The surface this binder covers is mostly helical, with an apolar patch lying beside a stretch of acidic and basic side chains. It belongs to an HTH LuxR-type domain-containing protein from Actinomycetes, and the binder is an antibody Fv. Every structure and binding effect described here is computed, not measured.

Target sequence: MRRPSDPVHRLSYREREVLALIAEGHSNTAIAKRLVVSEAAVGKHIGNILAKLDLPPADDVNRRVLAVLAYLRHSDD

Starting Fv: VH: EVQLVESGGGLVKPGGSLKLSCAASGFTFSRHRMSWVRQSPEKRLEWVATIWQLFDLIYYPDSVKGRFTISRDNAKNTLYLQMSSLRSDDTAIYYCTRQRYGTYAMDYWGQGTILTVSS VL: DIVVTQSPKFMSTSAGDRVSITCKARQDVDDSLNWYQQKPGQSPKLLIYRASNRHTGVPDRFTGSGSGTDFTLTISSVQSEDVADYFCQQSLSRSYTFGAGTKLELK

Structure prediction before any mutation:
Amino acid sequence: MRRPSDPVHRLSYREREVLALIAEGHSNTAIAKRLVVSEAAVGKHIGNILAKLDLPPADDVNRRVLAVLAYLRHSDD
Amino acid sequence: EVQLVESGGGLVKPGGSLKLSCAASGFTFSRHRMSWVRQSPEKRLEWVATIWQLFDLIYYPDSVKGRFTISRDNAKNTLYLQMSSLRSDDTAIYYCTRQRYGTYAMDYWGQGTILTVSS
Amino acid sequence: DIVVTQSPKFMSTSAGDRVSITCKARQDVDDSLNWYQQKPGQSPKLLIYRASNRHTGVPDRFTGSGSGTDFTLTISSVQSEDVADYFCQQSLSRSYTFGAGTKLELK
């Protein structure tokens, strides 16, 4: 069970699915196919994930990688 | 070597409950999606539950949703399937399966445990 | 659920023959199509994953091909130990579906 302060608690079920697939190395196209949704929908979910994890919209960082690292830091005991 | 050993099958009356276990060894259990797949007396394979290693996300087909609960205990390397409101068409061999990372093919299967639901 | 339809239902053949089993998905599953072999009295075993990749220990005579909706398992020279049921399975979405199976027998 995740700790109460874990930012992943703010993610919806669909957002957790998307983040899990990102963490397993899937592209947006692959995620869209696996969840049977459009790539636009995947992009929207990623944006929501980043906002909920308080990741900055910085131009020179890979926020996708930061989101995965944020999850892994909280899921490993 | 990868091993999956199911247990807990038996004879149950309709409406009854039963819990299956699957002991896993030979791999890092916590890194894999795990599933239960059943095979009817007619030899039809049906997926019945999956639990992801990330977020413990859980999925069921409509045929068992609300009656079956998959769970895992990573400290014990054990997968579970709690079944309730059992019906005669739940009669099957129940297999524990490991899913391959990234592609999710069921790359290792246990020997199966038999559930018979009969009046 | 993404239905997959497998044919033929039965195949009777001679040792050394080349045989093919087809699997058709109702919608595009990319290469997320797997093949399993189940010998009499045994559990299923993975043969082919992601349409065309042989699982560890699977002989070269087993070849998977296809993408999208149409997939084929080919056995280039059937051996007696290949007598089994064969199942395709899509693994694209969060639900998984199996074909109805093909029983391979020797004459």
């Amino acid at each position: 069970m995740r700790r109460p302060s874990d930012p992943v608690h703010r993610l919806s079920y669909r957002e957790r699915e998307v983040l899990a697939l990102i963490a397993e190395g899937h592209s947006n196209t692959a995620i869209a196919k696996r969840l049977v949704v459009s790539e636009a929908a995947v992009g929207k979910h990623i944006g929501n994930i980043l906002a909920k994890l308080d990741l900055p919209p910085a131009d020179d960082v890979n926020r996708r990688v930061l989101a995965v690292l944020a999850y892994l830091r909280h899921s490993d005991d | 070597e990868v091993q999956l050993v199911e247990s807990g099958g038996g004879l149950v009356k309709p409406g009854g409950s039963l819990k299956l276990s699957c002991a896993a060894s030979g791999f890092t259990f916590s890194r894999h999606r795990m599933s239960w797949v059943r095979q009817s007396p007619e030899k039809r394979l049906e997926w019945v539950a999956t639990i992801w290693q990330l977020f413990d996300l859980i999925y069921y087909p409509d045929s068992v949703k609300g009656r079956f609960t998959i769970s895992r205990d990573n400290a014990k390397n054990t997968l579970y399937l709690q079944m309730s409101s059992l019906r005669s068409d739940d009669t099957a061999i129940y297999y524990c399966t490991r899913q391959r990372y990234g592609t999710y093919a069921m790359d290792y299967w246990g020997q199966g445990t038999i559930l018979t639901v009969s009046s | 659920d993404i239905v997959v339809t497998q044919s033929p239902k039965f195949m009777s053949t001679s040792a050394g023959d080349r045989v093919s089993i087809t699997c058709k998905a109702r919608q595009d599953v990319d290469d997320s199509l797997n093949w399993y072999q189940q010998k009499p009295g045994q559990s299923p075993k993975l043969l082919i994953y992601r349409a065309s990749n042989r699982h560890t220990g699977v002989p070269d005579r087993f070849t998977g091909s296809g993408s999208g909706t149409d997939f084929t398992l080919t056995i280039s020279s059937v051996q007696s130990e290949d007598v089994a049921d064969y199942f395709c399975q899509q693994s694209l979405s969060r639900s998984y579906t199996f074909g109805a199976g093909t029983k391979l027998e020797l004459k």

Binder residues carry H: or L: for the heavy or light chain, and target residues have no prefix. Numbering runs sequentially along each chain and follows no antibody scheme. Each trial makes swaps in the parent, the best design so far.

At the start, CDR-H2 lies across the apolar patch around Val8, Ala20, Leu21 and Tyr71. CDR-H3 meets Glu24, His26 and Arg34, while the light chain approaches Lys33 and Arg34.

Trial 1 makes H:Arg33→Tyr and L:Arg94→Glu, and the model suggests much looser binding. In the parent, these arginines form salt bridges with Glu24 and Glu17, respectively. The variant has no reliable placement on the target. Removing both positive charges while putting an acid near Glu17 is a plausible cause, but the swaps cannot be judged separately.

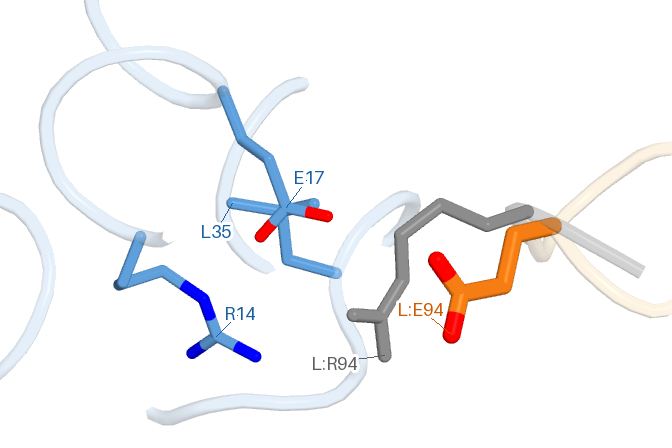
L:Arg94→Glu, overlaid on the parent's pose near Arg14, Glu17 and Leu35, with the old side chain gray, the new one orange and target residues blue. These views use one predicted model apiece and draw its polar contacts as dashes; only those that persist from model to model count as bonds in the text.

Trial 2 makes L:Leu92→Met and L:Ser93→Glu, and computationally it binds comparably to the parent, which stays. Methionine keeps the contact with Lys33 and the backbone hydrogen bond to Arg34, though it no longer rests against Arg34. Glutamate, like the serine, only grazes Arg34 and Val36, so the new charge finds no salt bridge.

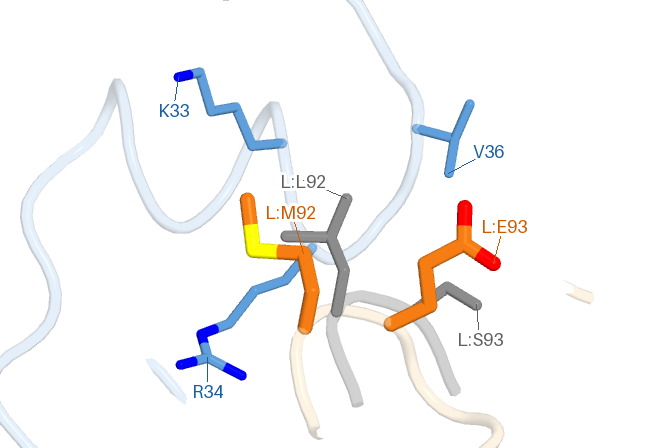
L:Leu92→Met and L:Ser93→Glu beside Lys33, Arg34 and Val36.

With trial 3's H:Arg31→Lys, H:Leu54→Lys and H:Tyr101→Phe, predicted binding improves greatly. H:Leu54 lies against Ala20 and Tyr71; lysine keeps the Tyr71 contact and hydrogen-bonds to the backbone of Tyr71, Leu72 and His74. A helix end exposes carbonyl oxygens, which suit lysine's positive tip. Nearby, H:Phe55 gains contact with His74 and a backbone hydrogen bond to Asp76, and H:Asp56 pairs with Arg2.

Position H:31 makes no lasting contact with either residue, and either ring at H:101 rests on Glu24. H:Lys54 is thus the likeliest contributor, though it is not tested alone. All three swaps enter the parent.

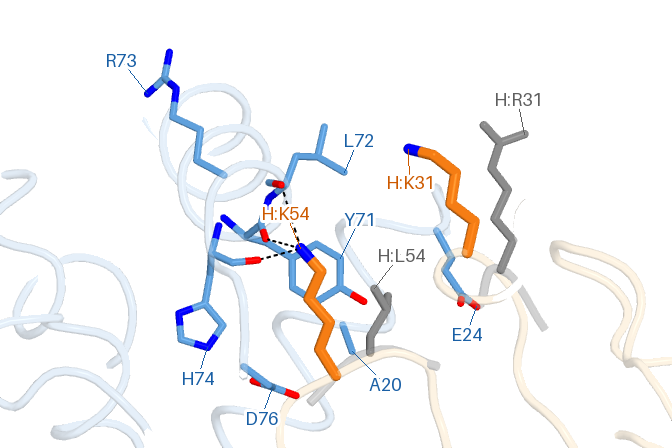
H:Leu54→Lys and H:Arg31→Lys, with target residues including Ala20, Tyr71, Leu72 and His74.

Trial 4, H:Phe55→Gln with H:Tyr104→Leu, is a large predicted setback. The parent's H:Phe55 nestles among Val8, Arg16, Leu19, Tyr71 and His74. H:Tyr104 hydrogen-bonds to Glu24 and His26 and lies against them and Arg34. The variant yields no trustworthy complex, perhaps because glutamine is too polar for the first site and leucine lacks a hydroxyl for the second.

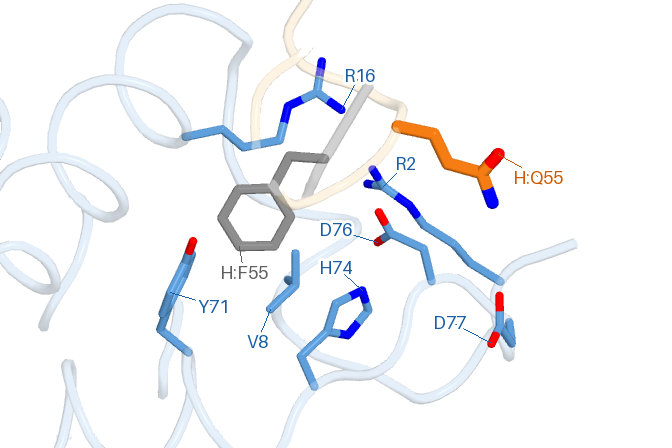
H:Phe55→Gln, overlaid on the parent's pose near Val8, Arg16, Tyr71 and His74.

Trial 5 makes H:Phe55→Ala and H:Tyr104→Arg, and the computed direction of binding is sharply downward. Again the model cannot place the binder with confidence. Alanine would leave the phenylalanine's site largely empty, and arginine would bring positive charge near Arg34. The parent keeps both rings.

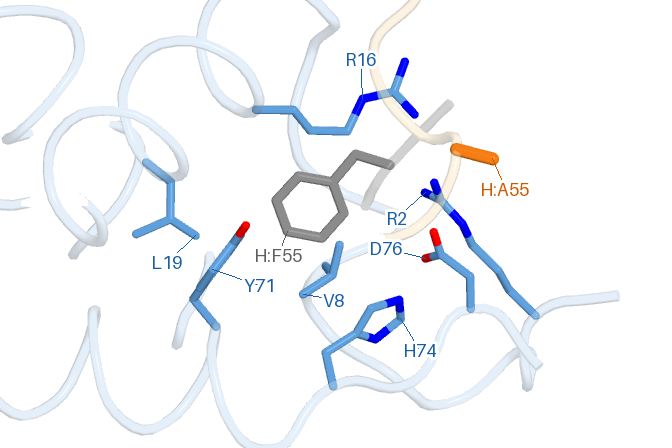
H:Phe55→Ala, overlaid on the parent's pose near Val8, Leu19, Tyr71 and His74.

Trial 6 makes L:Asn53→Thr and L:Ser93→Leu, which the modeled complex suggests tighten binding. Position L:53 has no consistent target contact before or after. Where L:Ser93 only brushes Arg34, leucine settles against it, probably using the hydrocarbon stem that even a charged arginine offers. H:Lys54 also gains contact with His74, while L:Arg94 leaves Leu35. Both swaps are carried forward.

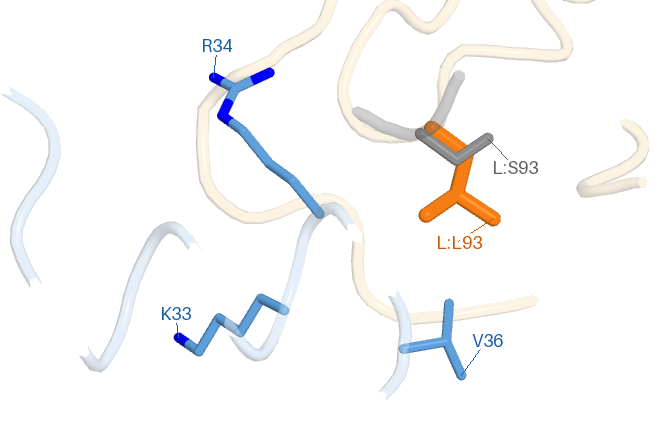
L:Ser93→Leu beside Lys33, Arg34 and Val36.

Trial 7 combines H:Lys54→Tyr, H:Phe101→Gly and L:Leu93→Val, and computationally it binds far less favorably than the parent. Tyrosine still touches Tyr71 but makes none of lysine's hydrogen bonds to the target backbone, and H:Phe55 loses its bond to Asp76. Glycine gives up the contact with Glu24, and the shorter valine scarcely reaches Arg34. Any of these losses could contribute.

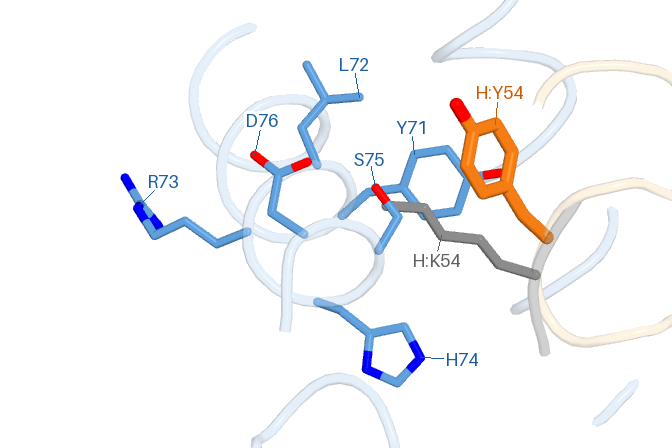
H:Lys54→Tyr beside Tyr71, Leu72, His74 and Asp76.

With H:Ile58→Tyr and L:Ser91→Trp in trial 8, predicted binding suffers badly. Position H:58 keeps its backbone hydrogen bond to Tyr13, whereas tryptophan trades L:Ser91's backbone bond to Arg34 for packing. Other contacts shift: H:Phe55 and H:Gly102 gain backbone bonds, but H:Gln53 loses Glu24 and H:Lys54 loses Leu72 and its packing on His74. The added bulk may disturb how the Fv sits.

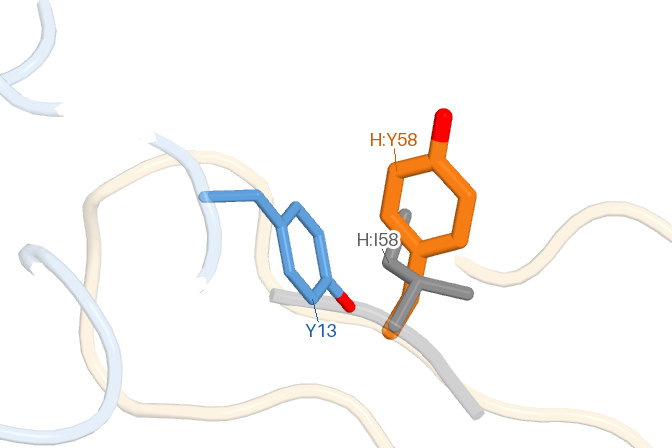
H:Ile58→Tyr beside Tyr13.

Trial 9, H:Tyr104→Ala with L:Ser91→Asp, amounts to a predicted setback. Aspartate preserves the backbone bond to Arg34, but alanine retains none of the tyrosine's contacts with Glu24, His26 or Arg34. The hydrogen bonds from H:Gln53 to Glu24 and H:Lys54 to Leu72 also disappear, while L:Ser32 gains one to Arg34. The missing tyrosine is the more evident explanation.

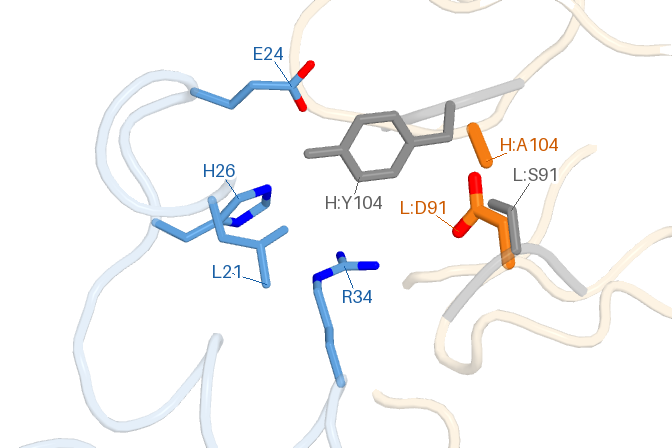
H:Tyr104→Ala and L:Ser91→Asp near Leu21, Glu24, His26 and Arg34.

For trial 10, H:Phe55→Tyr with H:Tyr104→Trp, modeled binding moves downward. Tyrosine at H:55 reproduces the phenylalanine's contacts. Tryptophan at H:104 leans on Leu21 and Arg34 but makes no hydrogen bond to Glu24 or His26, and H:Gln53 also releases Glu24. This suggests that H:104 needs a well-placed hydroxyl as well as a ring.

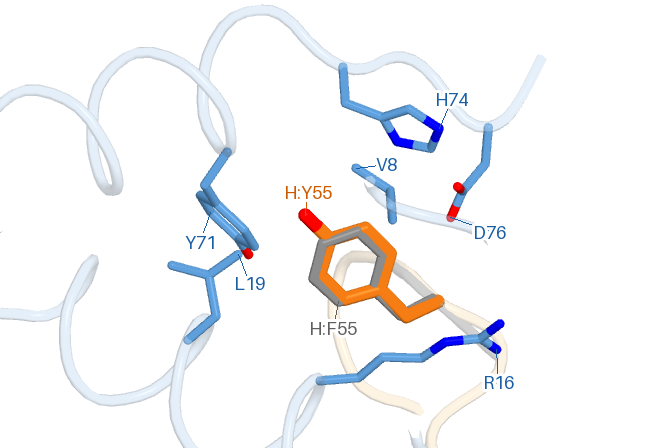
H:Phe55→Tyr among Val8, Arg16, Leu19, Tyr71 and His74.

Trial 11 makes H:Phe101→Tyr and H:Tyr104→Arg, and the model suggests that they loosen binding greatly. No dependable pose emerges to compare with the parent's contacts around Glu24. Since tyrosine at H:101 sits on Glu24 in the starting design, suspicion falls mainly on the arginine.

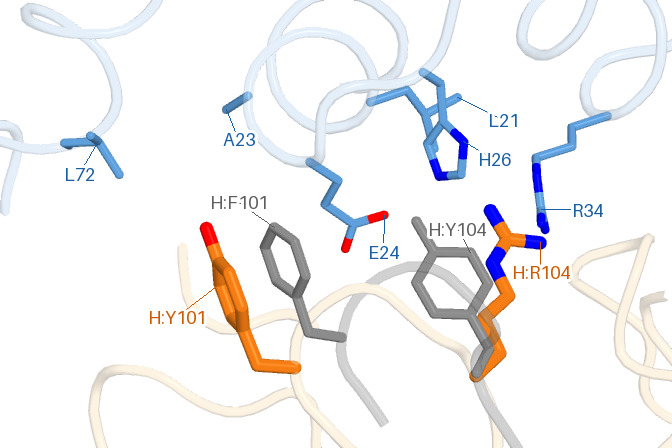
H:Tyr104→Arg and H:Phe101→Tyr, overlaid on the parent's pose near Glu24, His26 and Arg34.

Trial 12 carries H:Lys54→Tyr and H:Gly102→Lys, and its computed binding compares very unfavorably with the parent's. Lysine at H:102 reaches His26, which glycine hardly touches. Tyrosine lies against Ala20, Glu24 and Tyr71, but the backbone bonds at the helix end vanish again, along with H:Phe55's bond to Asp76. The resemblance to trial 7 suggests that packing alone cannot replace H:Lys54.

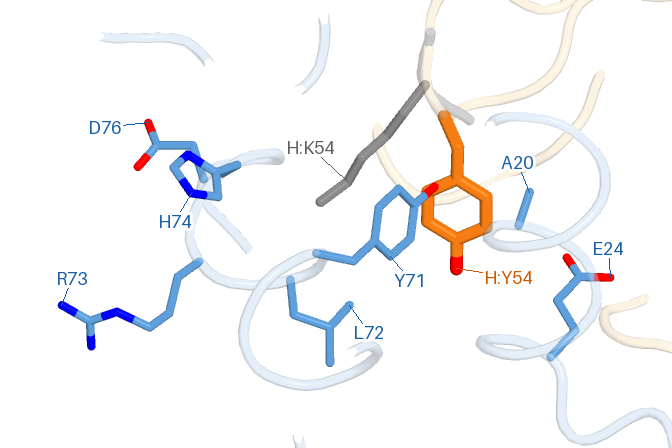
H:Lys54→Tyr near Ala20, Glu24, Tyr71 and His74.

With H:Gly102→Asn and L:Arg94→Gln in trial 13, predicted binding improves. In place of glycine's glancing contacts, asparagine hydrogen-bonds through its backbone to Glu24 and His26, and through its side chain to Glu24's backbone. H:Tyr104 stops packing against His26. Glutamine has no persistent contact: it gives up the Glu17 salt bridge but also removes a positive charge from beside Arg14. New bonds or reduced repulsion could explain the gain, and both swaps join the parent.

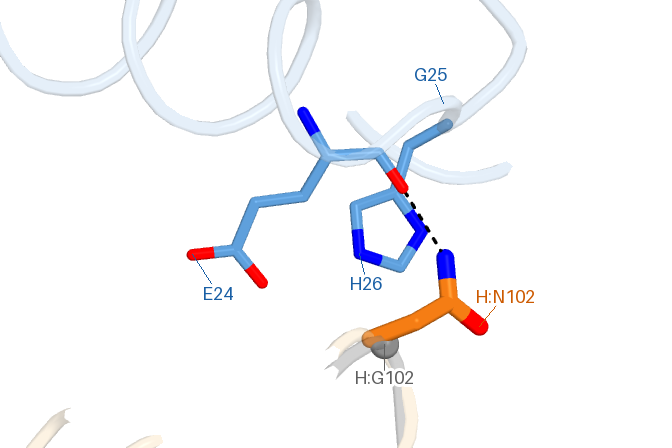
H:Gly102→Asn beside Glu24, Gly25 and His26.

Trial 14, H:Phe101→Arg with H:Asn102→Gly, is a neutral change in the prediction, so the parent stays. Arginine only skims Glu24, where phenylalanine rests against it. Glycine now keeps the backbone bonds to Glu24 and His26. Neither parent side chain therefore looks essential, and asparagine cannot simply be credited with the previous gain.

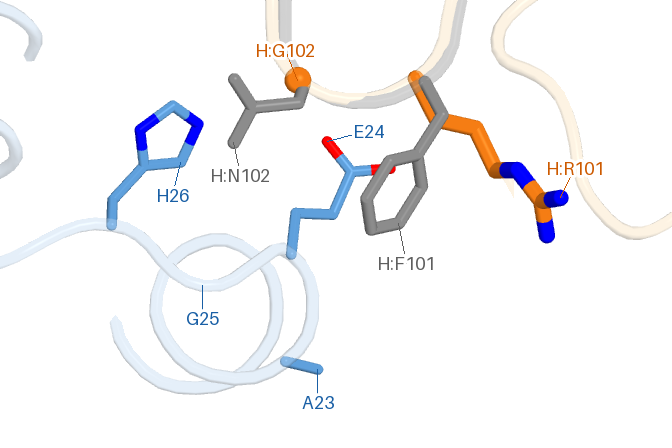
H:Asn102→Gly and H:Phe101→Arg near Ala23, Glu24, Gly25 and His26.

Trial 15 makes H:Lys54→Arg, H:Phe55→Val and L:Leu93→Phe, and predicted binding heads downward. Arginine still hydrogen-bonds around the helix end, though in a different pattern. Valine touches only Tyr71, leaving the rest of the ring's site unfilled, and L:Phe93 keeps leucine's contact with Val36 but loses Arg34. New salt bridges from H:Arg33 to Glu24 and L:Asp28 to Lys33 apparently do not compensate.

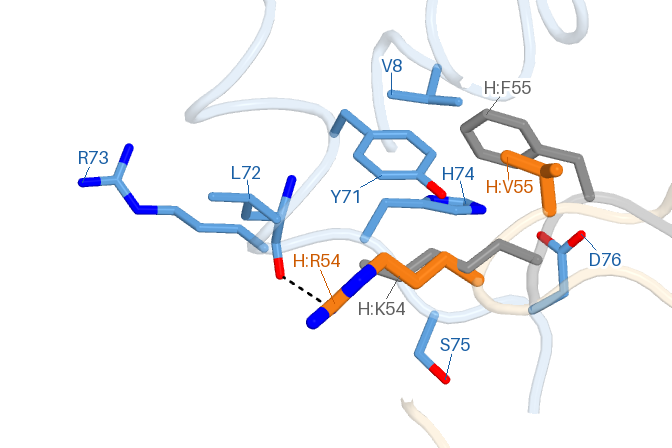
H:Lys54→Arg and H:Phe55→Val near Val8, Tyr71, Leu72, His74 and Asp76.

Trial 16 makes H:Arg33→Lys and H:Tyr104→Arg, and the modeled complex points to looser binding. Lysine forms a salt bridge with Glu24, which H:Arg33 hardly contacts in this parent. However, H:Arg104 loses the tyrosine's hydrogen bonds and sits near the like-charged Arg34, whose bonds to the backbones of L:Ser91 and L:Leu92 disappear. Repulsion here would also fit trials 5 and 11.

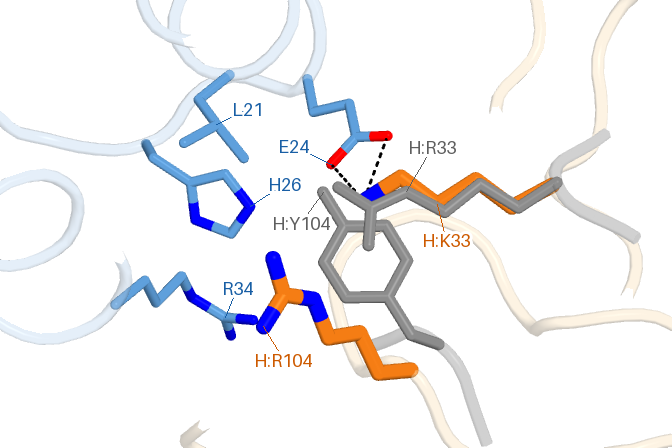
H:Tyr104→Arg and H:Arg33→Lys near Leu21, Glu24, His26 and Arg34.

The best design overall comes from trial 13 and is predicted to bind far better than the start, with a confidently modeled interface. It carries H:Arg31→Lys, H:Leu54→Lys, H:Tyr101→Phe, H:Gly102→Asn, L:Asn53→Thr, L:Ser93→Leu and L:Arg94→Gln.

Final Fv: VH: EVQLVESGGGLVKPGGSLKLSCAASGFTFSKHRMSWVRQSPEKRLEWVATIWQKFDLIYYPDSVKGRFTISRDNAKNTLYLQMSSLRSDDTAIYYCTRQRFNTYAMDYWGQGTILTVSS VL: DIVVTQSPKFMSTSAGDRVSITCKARQDVDDSLNWYQQKPGQSPKLLIYRASTRHTGVPDRFTGSGSGTDFTLTISSVQSEDVADYFCQQSLLQSYTFGAGTKLELK

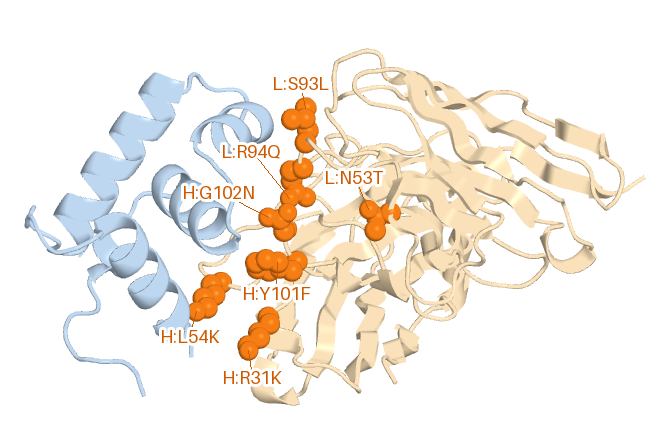
The whole final complex, with the target pale blue, the binder pale orange and side chains that differ from the start as orange spheres.

Bearing in mind that no swap is tested alone, the predictions favor a binder anchored by CDR-H2 and CDR-H3. They favor a long, positive hydrogen-bond donor at H:54, best represented by lysine, facing the backbone of Tyr71, Leu72 and His74. H:55 wants an aromatic ring in the site around Val8, Leu19 and Tyr71, and H:104 wants tyrosine to link Glu24, His26 and Arg34. Around these, H:Trp52 and H:Leu57 supply packing, while H:Gln53 and H:Tyr59 hydrogen-bond to Glu24 and Glu17. Backbone bonds from H:102 to Glu24 and His26, and from L:91 and L:92 to Arg34, are worth preserving, as is a leucine-sized side chain at L:93. L:94 can be neutral.

The predictions argue against tyrosine at H:54, small or nonaromatic residues at H:55, and any of the tested replacements for H:Tyr104, especially a positive charge beside Arg34. They also disfavor adding bulk at H:58 and L:91 together, or removing the H:33 arginine while making L:94 acidic.